Side-chain replacements in an antibody Fv directed at a transcriptional regulator

The target, a transcriptional regulator, has the sequence: MASTPSVSELRRTKFARRLPAELSELAGPAHGTVSLPLHMAWSGLTQFDLERPRLRMSFYRIVLAEGMRDDLVQYLNHDLLISMWPVLRTLISRDIRDTWESAFTELTAHATAVA

The starting Fv, numbered sequentially along each chain, is: VH: QVQLVQSGAEVKKPGASVKVSCKASGYNFDDSLLSWVRQAPGQGLEWMGVIDGYGKTVYAQKLQGRVTMTTDTSTSTAYMELRSLRSDDTAVYYCAREGASALDVWGQGTTVTVSS VL: DIQMTQSPSSLSASVGDRVTITCRASEDILDYFSWYQQKPGKAPKLLIYAIDSLQTGVPSRFSGSGSGTDFTLTISSLQPEDFATYYCQQSLDDITFGQGTKLEIK

Co-folded model of the target and the binder:
Amino acid sequence: MASTPSVSELRRTKFARRLPAELSELAGPAHGTVSLPLHMAWSGLTQFDLERPRLRMSFYRIVLAEGMRDDLVQYLNHDLLISMWPVLRTLISRDIRDTWESAFTELTAHATAVA
Amino acid sequence: QVQLVQSGAEVKKPGASVKVSCKASGYNFDDSLLSWVRQAPGQGLEWMGVIDGYGKTVYAQKLQGRVTMTTDTSTSTAYMELRSLRSDDTAVYYCAREGASALDVWGQGTTVTVSS
Amino acid sequence: DIQMTQSPSSLSASVGDRVTITCRASEDILDYFSWYQQKPGKAPKLLIYAIDSLQTGVPSRFSGSGSGTDFTLTISSLQPEDFATYYCQQSLDDITFGQGTKLEIK
């Protein structure tokens, strides 16, 4: 007998549909200041200096939470995502974390290294 | 601009059904979850269920069997039907979009009055 | 099955006061926690999501804190437009609202 889906499962399906096929598709900038489109600027801050670790972390949290596939590809940097993941994974929702870690083994390896 | 616009007020007798619509604009309807929340006069907020852009639903256990939520992606419109109405179903019914993890955009509300 | 209990049920305060409202979940809900404000005749408005993140357009006098089962909304200096009913919400597996806290002018 099939189980009834939970709201968490619907959220995970939503986030899974946004994922790129591979982390190497993430082509976002590693340096400089980036601007968010208004639909993702829910904190009121629209510009983020990627050289500032706290601002970079906030930017990645927002993009992971609100970004569609094209936003993820455009704004997230492959190497930065992997290097930031041990801390970033503690700052995003469980549904986002589980979705990304299930899809990309590179993130699981880095998560265990920090613990 | 993200917006949810709901259908107009309804007056129903006990035992009837009501179907409320919620038309979305300004965002990708298929990528969002939409919840329905109701509020009886003078009372708090009660979640009724959620639907995704592909028609998958989770209903509040109290309403299971009496509620049906559907979507029409071609018109970016969600629907909530409540059957076997009782007087305690009198409430304002809201649709609300789920952003990251919270209901960030709400419709204006649809008043449903159930009276004999 | 997760119950959200707000305290107090109502509160009288003056403009300029610091106000705190608390919410307790019956089990650990991680960061699946939000605060909403509702004025009479209007739809609720999201104030804070993920425990402490302010929604766009919400004044900085609002702040959220807490973890796990215990959460607090703080208004640092109450303004006339803050008199409203406030709801907490969990969204872990389903969605449950607290019963509401009515904030009235003293």

All structures and effects described here are predicted, and none rests on a binding measurement.

1. The first variant combines heavy-chain Asp30Gln (CDR-H1) with light-chain Leu92His (CDR-L3). Asp30 has no stable contact, and Leu92 grazes target Ser8 and Arg11. The pair makes predicted binding stronger and is carried forward in the parent, the best design so far. Gln30 remains uninvolved, but the His92 backbone hydrogen-bonds to Ser8, and light-chain Asp93 gains hydrogen bonds to target Val7, Ser8 and Arg11. CDR-L3 may sit better against this helix, although neither replacement is tested alone.

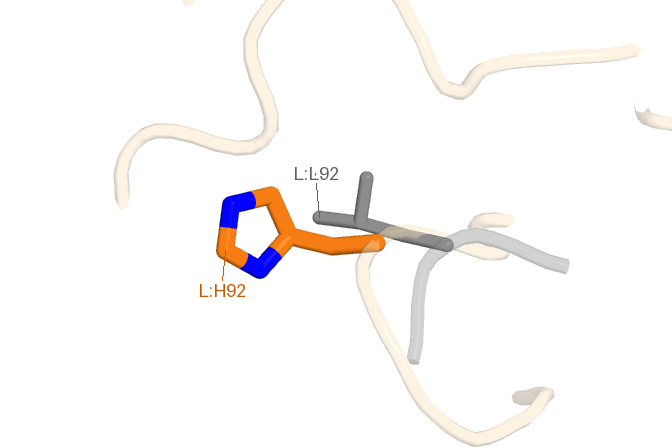
Light-chain Leu92His, with the old side chain gray and the new one orange; target residues, blue in these close-ups, are too distant to appear. The close-ups each come from a single predicted structure, whose polar contacts are dashed; the text counts only contacts that most of the models share.

2. Light-chain Gln55Ser/Asp93Tyr/Ile95Val alters the hydrogen-bonding Asp93 and two residues that only brush target Trp42 and Arg11, respectively. In the model, binding stays much as it is, and the parent stands. Tyr93 keeps a backbone hydrogen bond to target Val7 and packs against Ser6, while Val95 meets Val7. This packing, with new heavy-chain salt bridges to target Lys14 and Arg17, may offset the lost hydrogen bonds.

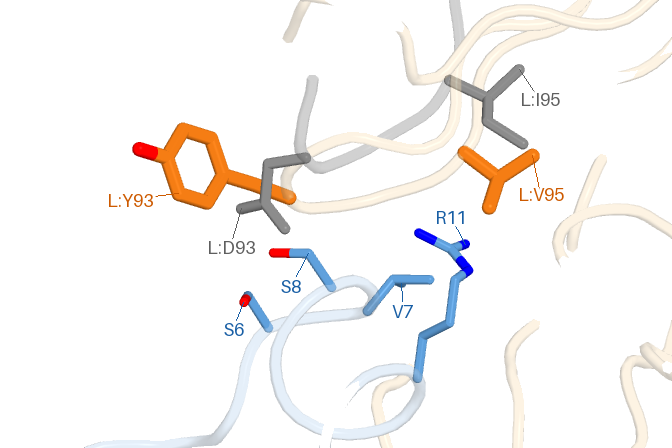
Light-chain Asp93Tyr/Ile95Val with target Ser6, Val7, Ser8 and Arg11.

3. Heavy-chain Leu33Asp (CDR-H1) accompanies light-chain Ser91Gly (CDR-L3). Leu33 rests on target Leu10 and Arg11, and the Ser91 backbone bonds to Arg11. Should both be adopted, the target is expected to be held far more weakly. Gly91 preserves the backbone bond, but Asp33 scarcely reaches the helix. Despite the basic residues nearby, position 33 probably needs nonpolar bulk more than negative charge.

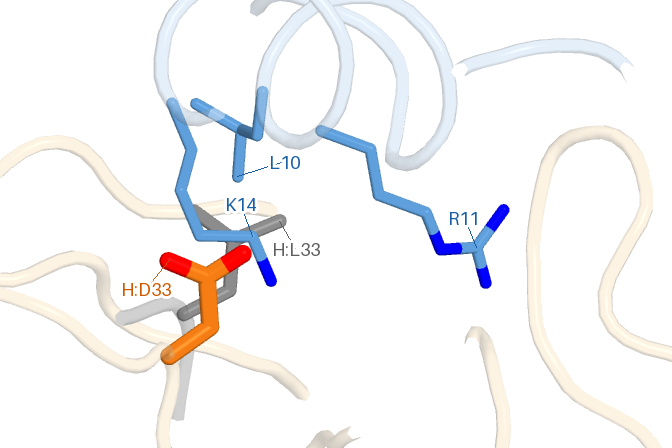
Heavy-chain Leu33Asp with target Leu10, Arg11 and Lys14.

4. Heavy-chain Gly99Tyr (CDR-H3) is paired with light-chain Ser53Val (CDR-L2). The Gly99 backbone hydrogen-bonds to target Lys14, and Ser53 grazes target Arg61. The result is predicted to be a worse binder. Tyr99 gives up the Lys14 bond, packing instead against target Trp42 and Glu66 and hydrogen-bonding to the latter, while Val53 stays peripheral. These contacts do not clearly explain the loss.

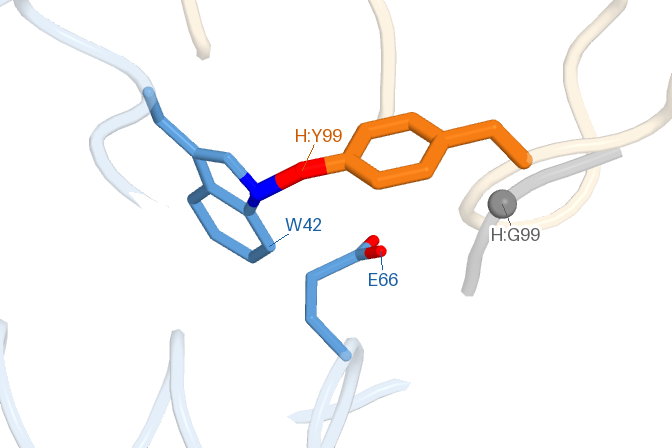
Heavy-chain Gly99Tyr with target Trp42 and Glu66.

5. Heavy-chain Leu33Phe/Thr57Met replaces the leucine on target Leu10 and Arg11, and a CDR-H2 threonine skirting target Thr4 and Pro5. With both introduced, the prediction is looser binding. Phe33 keeps the leucine's partners and adds target Lys14, but Met57 only brushes Thr4, and adjacent heavy-chain Val58 leaves target Ser6. The cost may lie in CDR-H2 rather than in the ring.

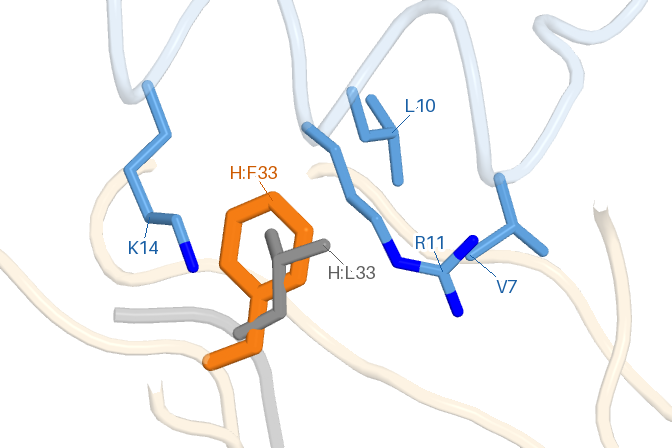
Heavy-chain Leu33Phe with target Val7, Leu10, Arg11 and Lys14.

6. Heavy-chain Asp31Lys joins light-chain Leu30Phe/Asp93Tyr. Asp31 packs on target Met68 and bonds through its backbone to Arg18, Leu30 (CDR-L1) lies against target Arg94, and Asp93 bonds to Val7, Ser8 and Arg11. The computed outcome is a loss of binding. Lys31 and Phe30 hardly touch the target, and Tyr93 retains only a backbone bond to Val7. A lysine facing target Lys14, Arg17 and Arg18 is plausibly repelled.

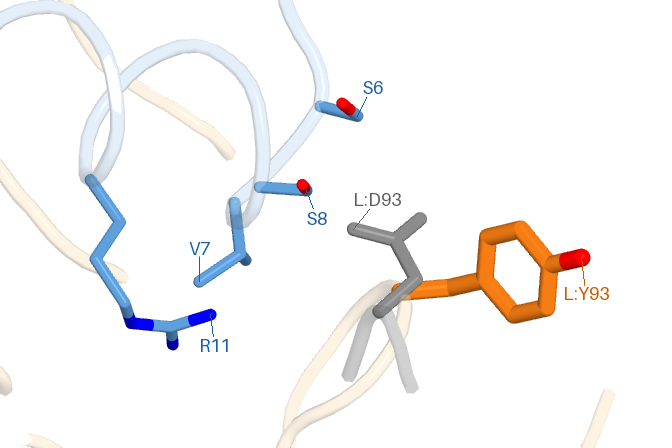
Light-chain Asp93Tyr with target Ser6, Val7, Ser8 and Arg11.

7. Heavy-chain Ala100Ser (CDR-H3) comes with light-chain Asp52Ser (CDR-L2). Ala100 lightly touches target Phe15, Ala65, Ser93 and Ile96, whereas Asp52 has no lasting partner. The pair makes little difference to predicted binding, and the parent is retained. Ser100 only grazes Ala65 and Ser52 stays free, so neither hydroxyl appears to find a use.

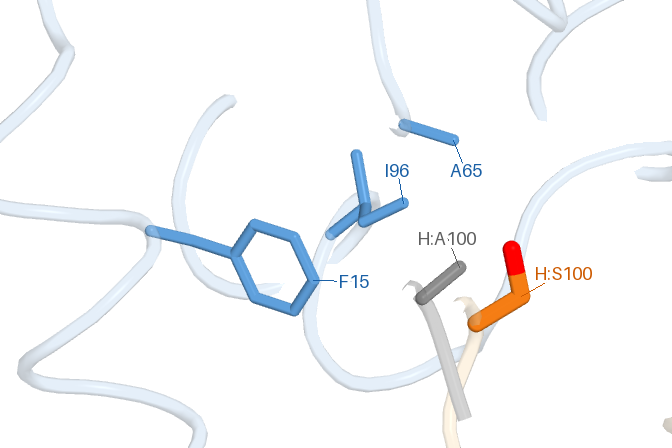
Heavy-chain Ala100Ser with target Phe15, Ala65 and Ile96.

8. Heavy-chain Leu33Ala is combined with light-chain Tyr32Arg/Ile95Pro. Leu33 covers target Leu10 and Arg11, Tyr32 (CDR-L1) packs on target Arg94, and Ile95 brushes Arg11. Together they greatly weaken modelled binding. Ala33 loses contact, Arg32 sets a positive charge beside Arg94, and light-chain Asp93 loses its bonds to target Val7 and Ser8. Lost packing, repulsion and a proline-constrained loop could all contribute.

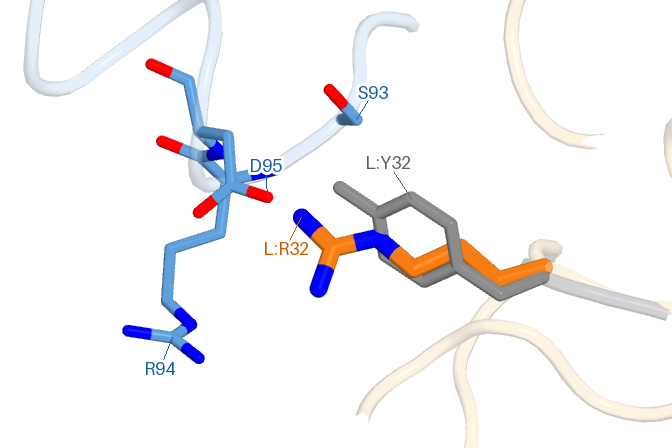
Light-chain Tyr32Arg with target Ser93, Arg94 and Asp95, the old binder laid onto the new pose.

9. Heavy-chain Tyr54Glu/Val58Tyr/Glu98Gln changes three contact residues. In CDR-H2, Tyr54 lies on target Arg17 and Val58 on Ser6, Val7 and Leu10; in CDR-H3, Glu98 forms a salt bridge with target Arg11. Were these adopted, the predicted hold would be much weaker. No reliable bound arrangement emerges, so new contacts cannot be described. Neutralizing Glu98 and crowding position 58 are possible but unproven causes.

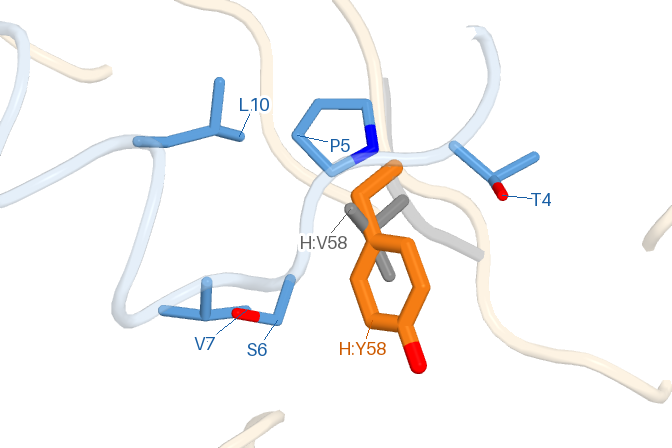
Heavy-chain Val58Tyr with target Thr4, Pro5, Ser6, Val7 and Leu10.

10. Heavy-chain Val50Ile (CDR-H2) enlarges a residue on target Val7, while light-chain Tyr49Phe alters a framework residue grazing target Arg61. The model suggests a neutral change, leaving the parent in place. Ile50 still meets Val7, Phe49 reaches target Trp42, and heavy-chain Asp52 pairs with target Arg17. These gains may balance the loss of CDR-L3 hydrogen bonds to Val7 and Ser8.

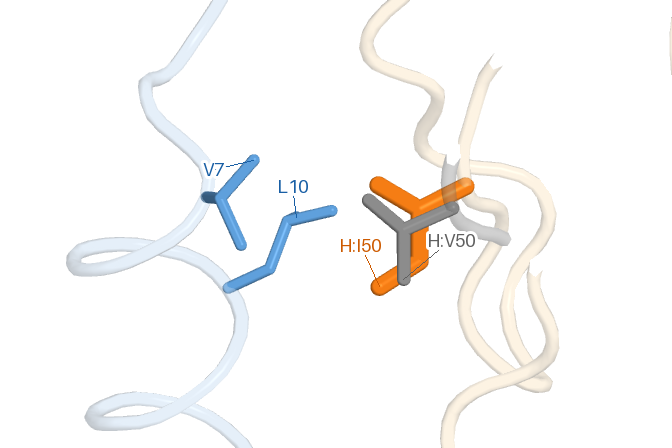
Heavy-chain Val50Ile with target Val7 and Leu10.

11. Heavy-chain Asp52Ser (CDR-H2) is made alongside light-chain His92Leu, a return to the starting residue. Asp52 lies marginally against target Leu10 and Arg17, and the His92 backbone bonds to target Ser8. Looser binding is predicted. Ser52 has no partner, the Leu92 backbone bonds to target Arg11 instead, and light-chain Asp93 loses its three hydrogen bonds. This fits a role for His92 in positioning CDR-L3, though removing an acid near Arg17 may also matter.

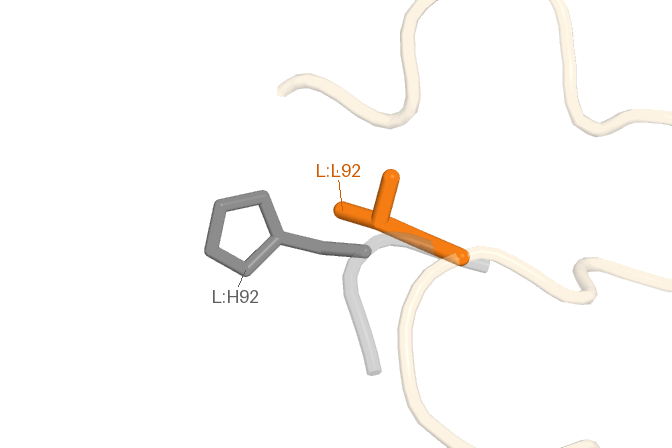
Light-chain His92Leu, with no target residue near enough to be drawn.

12. Heavy-chain Gly99Tyr returns, now with light-chain Tyr32Leu, replacing the residues that engage target Lys14 and Arg94, respectively. The outcome is no real change in computed binding, and the parent stays. Tyr99 again packs on target Trp42 and Glu66, this time hydrogen-bonding to Trp42. Leu32 leaves Arg94, but light-chain His92 bonds to it, perhaps in compensation. Neither variant containing Tyr99 gains from its added bulk.

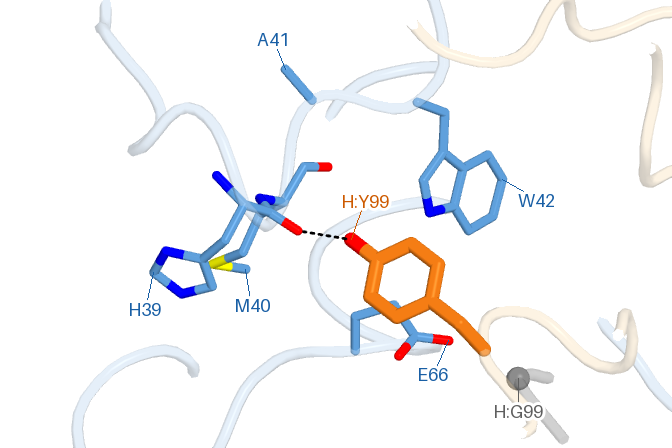
Heavy-chain Gly99Tyr with target His39, Met40, Ala41, Trp42 and Glu66.

13. Heavy-chain Asp31Asn is paired with light-chain Tyr49Trp. The aspartate contacts target Arg18 and Met68, and the tyrosine only skims target Arg61. These replacements make predicted binding stronger, and the variant becomes the parent. Asn31 preserves both contacts, Trp49 packs against the target loop at Ile92 and Ser93, and light-chain Asp31 gains a salt bridge to target Arg94. The reach of the larger indole ring is a likely, though not isolated, cause.

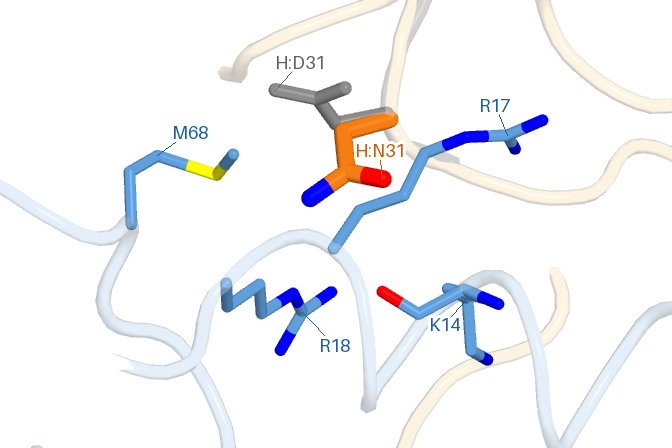
Heavy-chain Asp31Asn with target Lys14, Arg17, Arg18 and Met68.

14. Heavy-chain Lys56Arg (CDR-H2) accompanies light-chain Ser53Asn. Lys56 lies against target Leu10, and Ser53 has no stable contact. Modelled binding is essentially unchanged, so neither is kept. Arg56 retains Leu10 and adds a salt bridge to target Glu9 and a hydrogen bond to Thr13, while Asn53 grazes target Arg61. The new polar bonds may merely replace bonds to water.

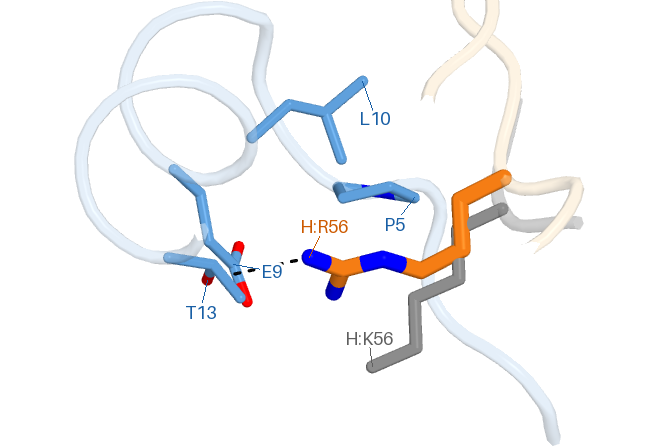
Heavy-chain Lys56Arg with target Pro5, Glu9, Leu10 and Thr13.

15. Heavy-chain Leu33Tyr/Asp52Ser replaces the leucine on target Leu10 and Arg11 and the aspartate near Leu10 and Arg17. With this pair, the target is expected to be held far more weakly. Tyr33 packs on Leu10 and Lys14 and hydrogen-bonds to the Leu10 backbone, but no longer covers Arg11; Ser52 again makes no contact. The hydroxyl may shift the ring unfavorably, although Asp52Ser, also present in variant 11, could share the blame.

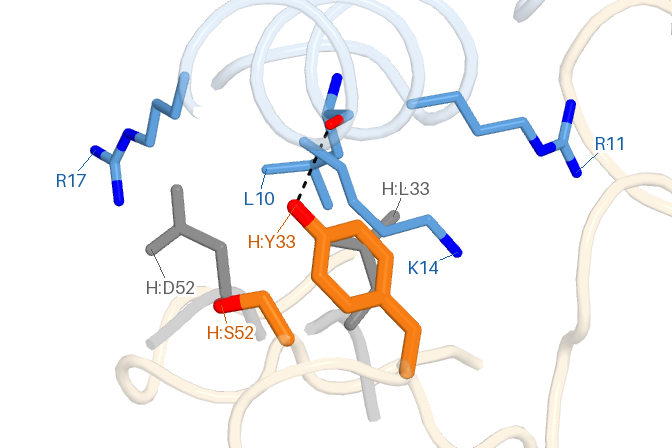
Heavy-chain Leu33Tyr/Asp52Ser with target Leu10, Arg11, Lys14 and Arg17.

16. Heavy-chain Tyr54Asp joins light-chain Trp49Tyr/Asp94Ala. Tyr54 rests on target Arg17, Trp49 on target Ile92 and Ser93, and Asp94 (CDR-L3) brushes target Val7. This is predicted to be a worse binder. Asp54 forms a salt bridge with Arg17, Tyr49 withdraws from the loop, and Ala94 remains marginal. The new charge pair apparently cannot repay the loss of two aromatic contacts.

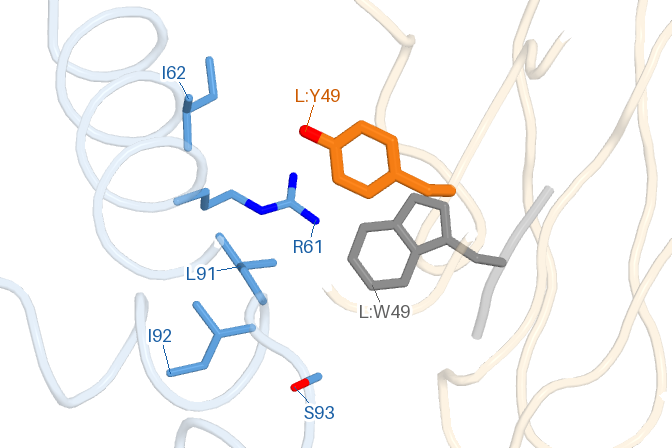
Light-chain Trp49Tyr with target Arg61, Ile62, Leu91, Ile92 and Ser93.

17. Heavy-chain Ser32Glu/Leu33Phe/Tyr54Phe alters a CDR-H1 serine grazing target Lys14, the leucine on Leu10 and Arg11, and the tyrosine on Arg17. The prediction is tighter binding, and all three are kept. Glu32 forms salt bridges with target Lys14 and Arg18, Phe33 spans Leu10, Arg11 and Lys14, and Phe54 stays on Arg17. Since Phe33 made the same contacts in the weaker variant 5, Glu32 is the likeliest source of the gain, though it is not tested alone.

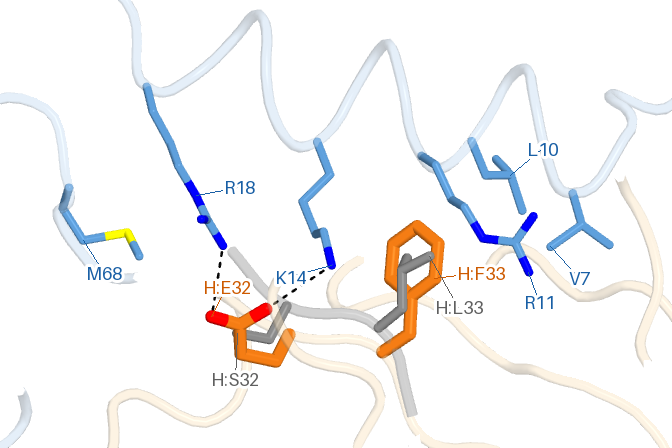
Heavy-chain Ser32Glu/Leu33Phe with target Val7, Leu10, Arg11, Lys14, Arg18 and Met68.

Variant 17 is the best design overall, carrying heavy-chain Asp30Gln/Asp31Asn/Ser32Glu/Leu33Phe/Tyr54Phe and light-chain Tyr49Trp/Leu92His. It is predicted to bind far better than the starting Fv, with moderate confidence in the modelled interface.

Its sequence is: VH: QVQLVQSGAEVKKPGASVKVSCKASGYNFQNEFLSWVRQAPGQGLEWMGVIDGFGKTVYAQKLQGRVTMTTDTSTSTAYMELRSLRSDDTAVYYCAREGASALDVWGQGTTVTVSS VL: DIQMTQSPSSLSASVGDRVTITCRASEDILDYFSWYQQKPGKAPKLLIWAIDSLQTGVPSRFSGSGSGTDFTLTISSLQPEDFATYYCQQSHDDITFGQGTKLEIK

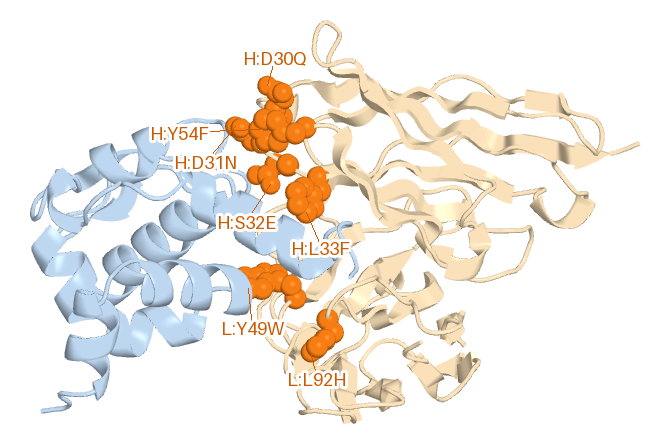
The final complex, with the target pale blue, the binder pale orange and side chains that differ from the start as orange spheres.

The predictions favor a binder that matches both the nonpolar and the basic character of the target helix from Val7 to Arg18. On the heavy chain, this means aliphatic residues at 50 and 58 against Val7, leucine or phenylalanine at 33 over Leu10 and Arg11, and an aromatic ring at 54 on Arg17. Glutamates at 32 and 98 supply counter-charges for Lys14, Arg18 and Arg11. On the light chain, His92 and Asp93 accompany hydrogen bonding to the start of that helix, while Trp49, Asp31 and Tyr32 engage target Ile92 to Asp95. Since replacements always come in groups, each preference is an inference.

The predictions disfavor small or hydroxyl-bearing residues at heavy-chain 33, serine in place of heavy-chain Asp52, and positive charges facing target Arg18 or Arg94. Extra contacts from heavy-chain 56 or 99 bring no predicted gain in the combinations tried.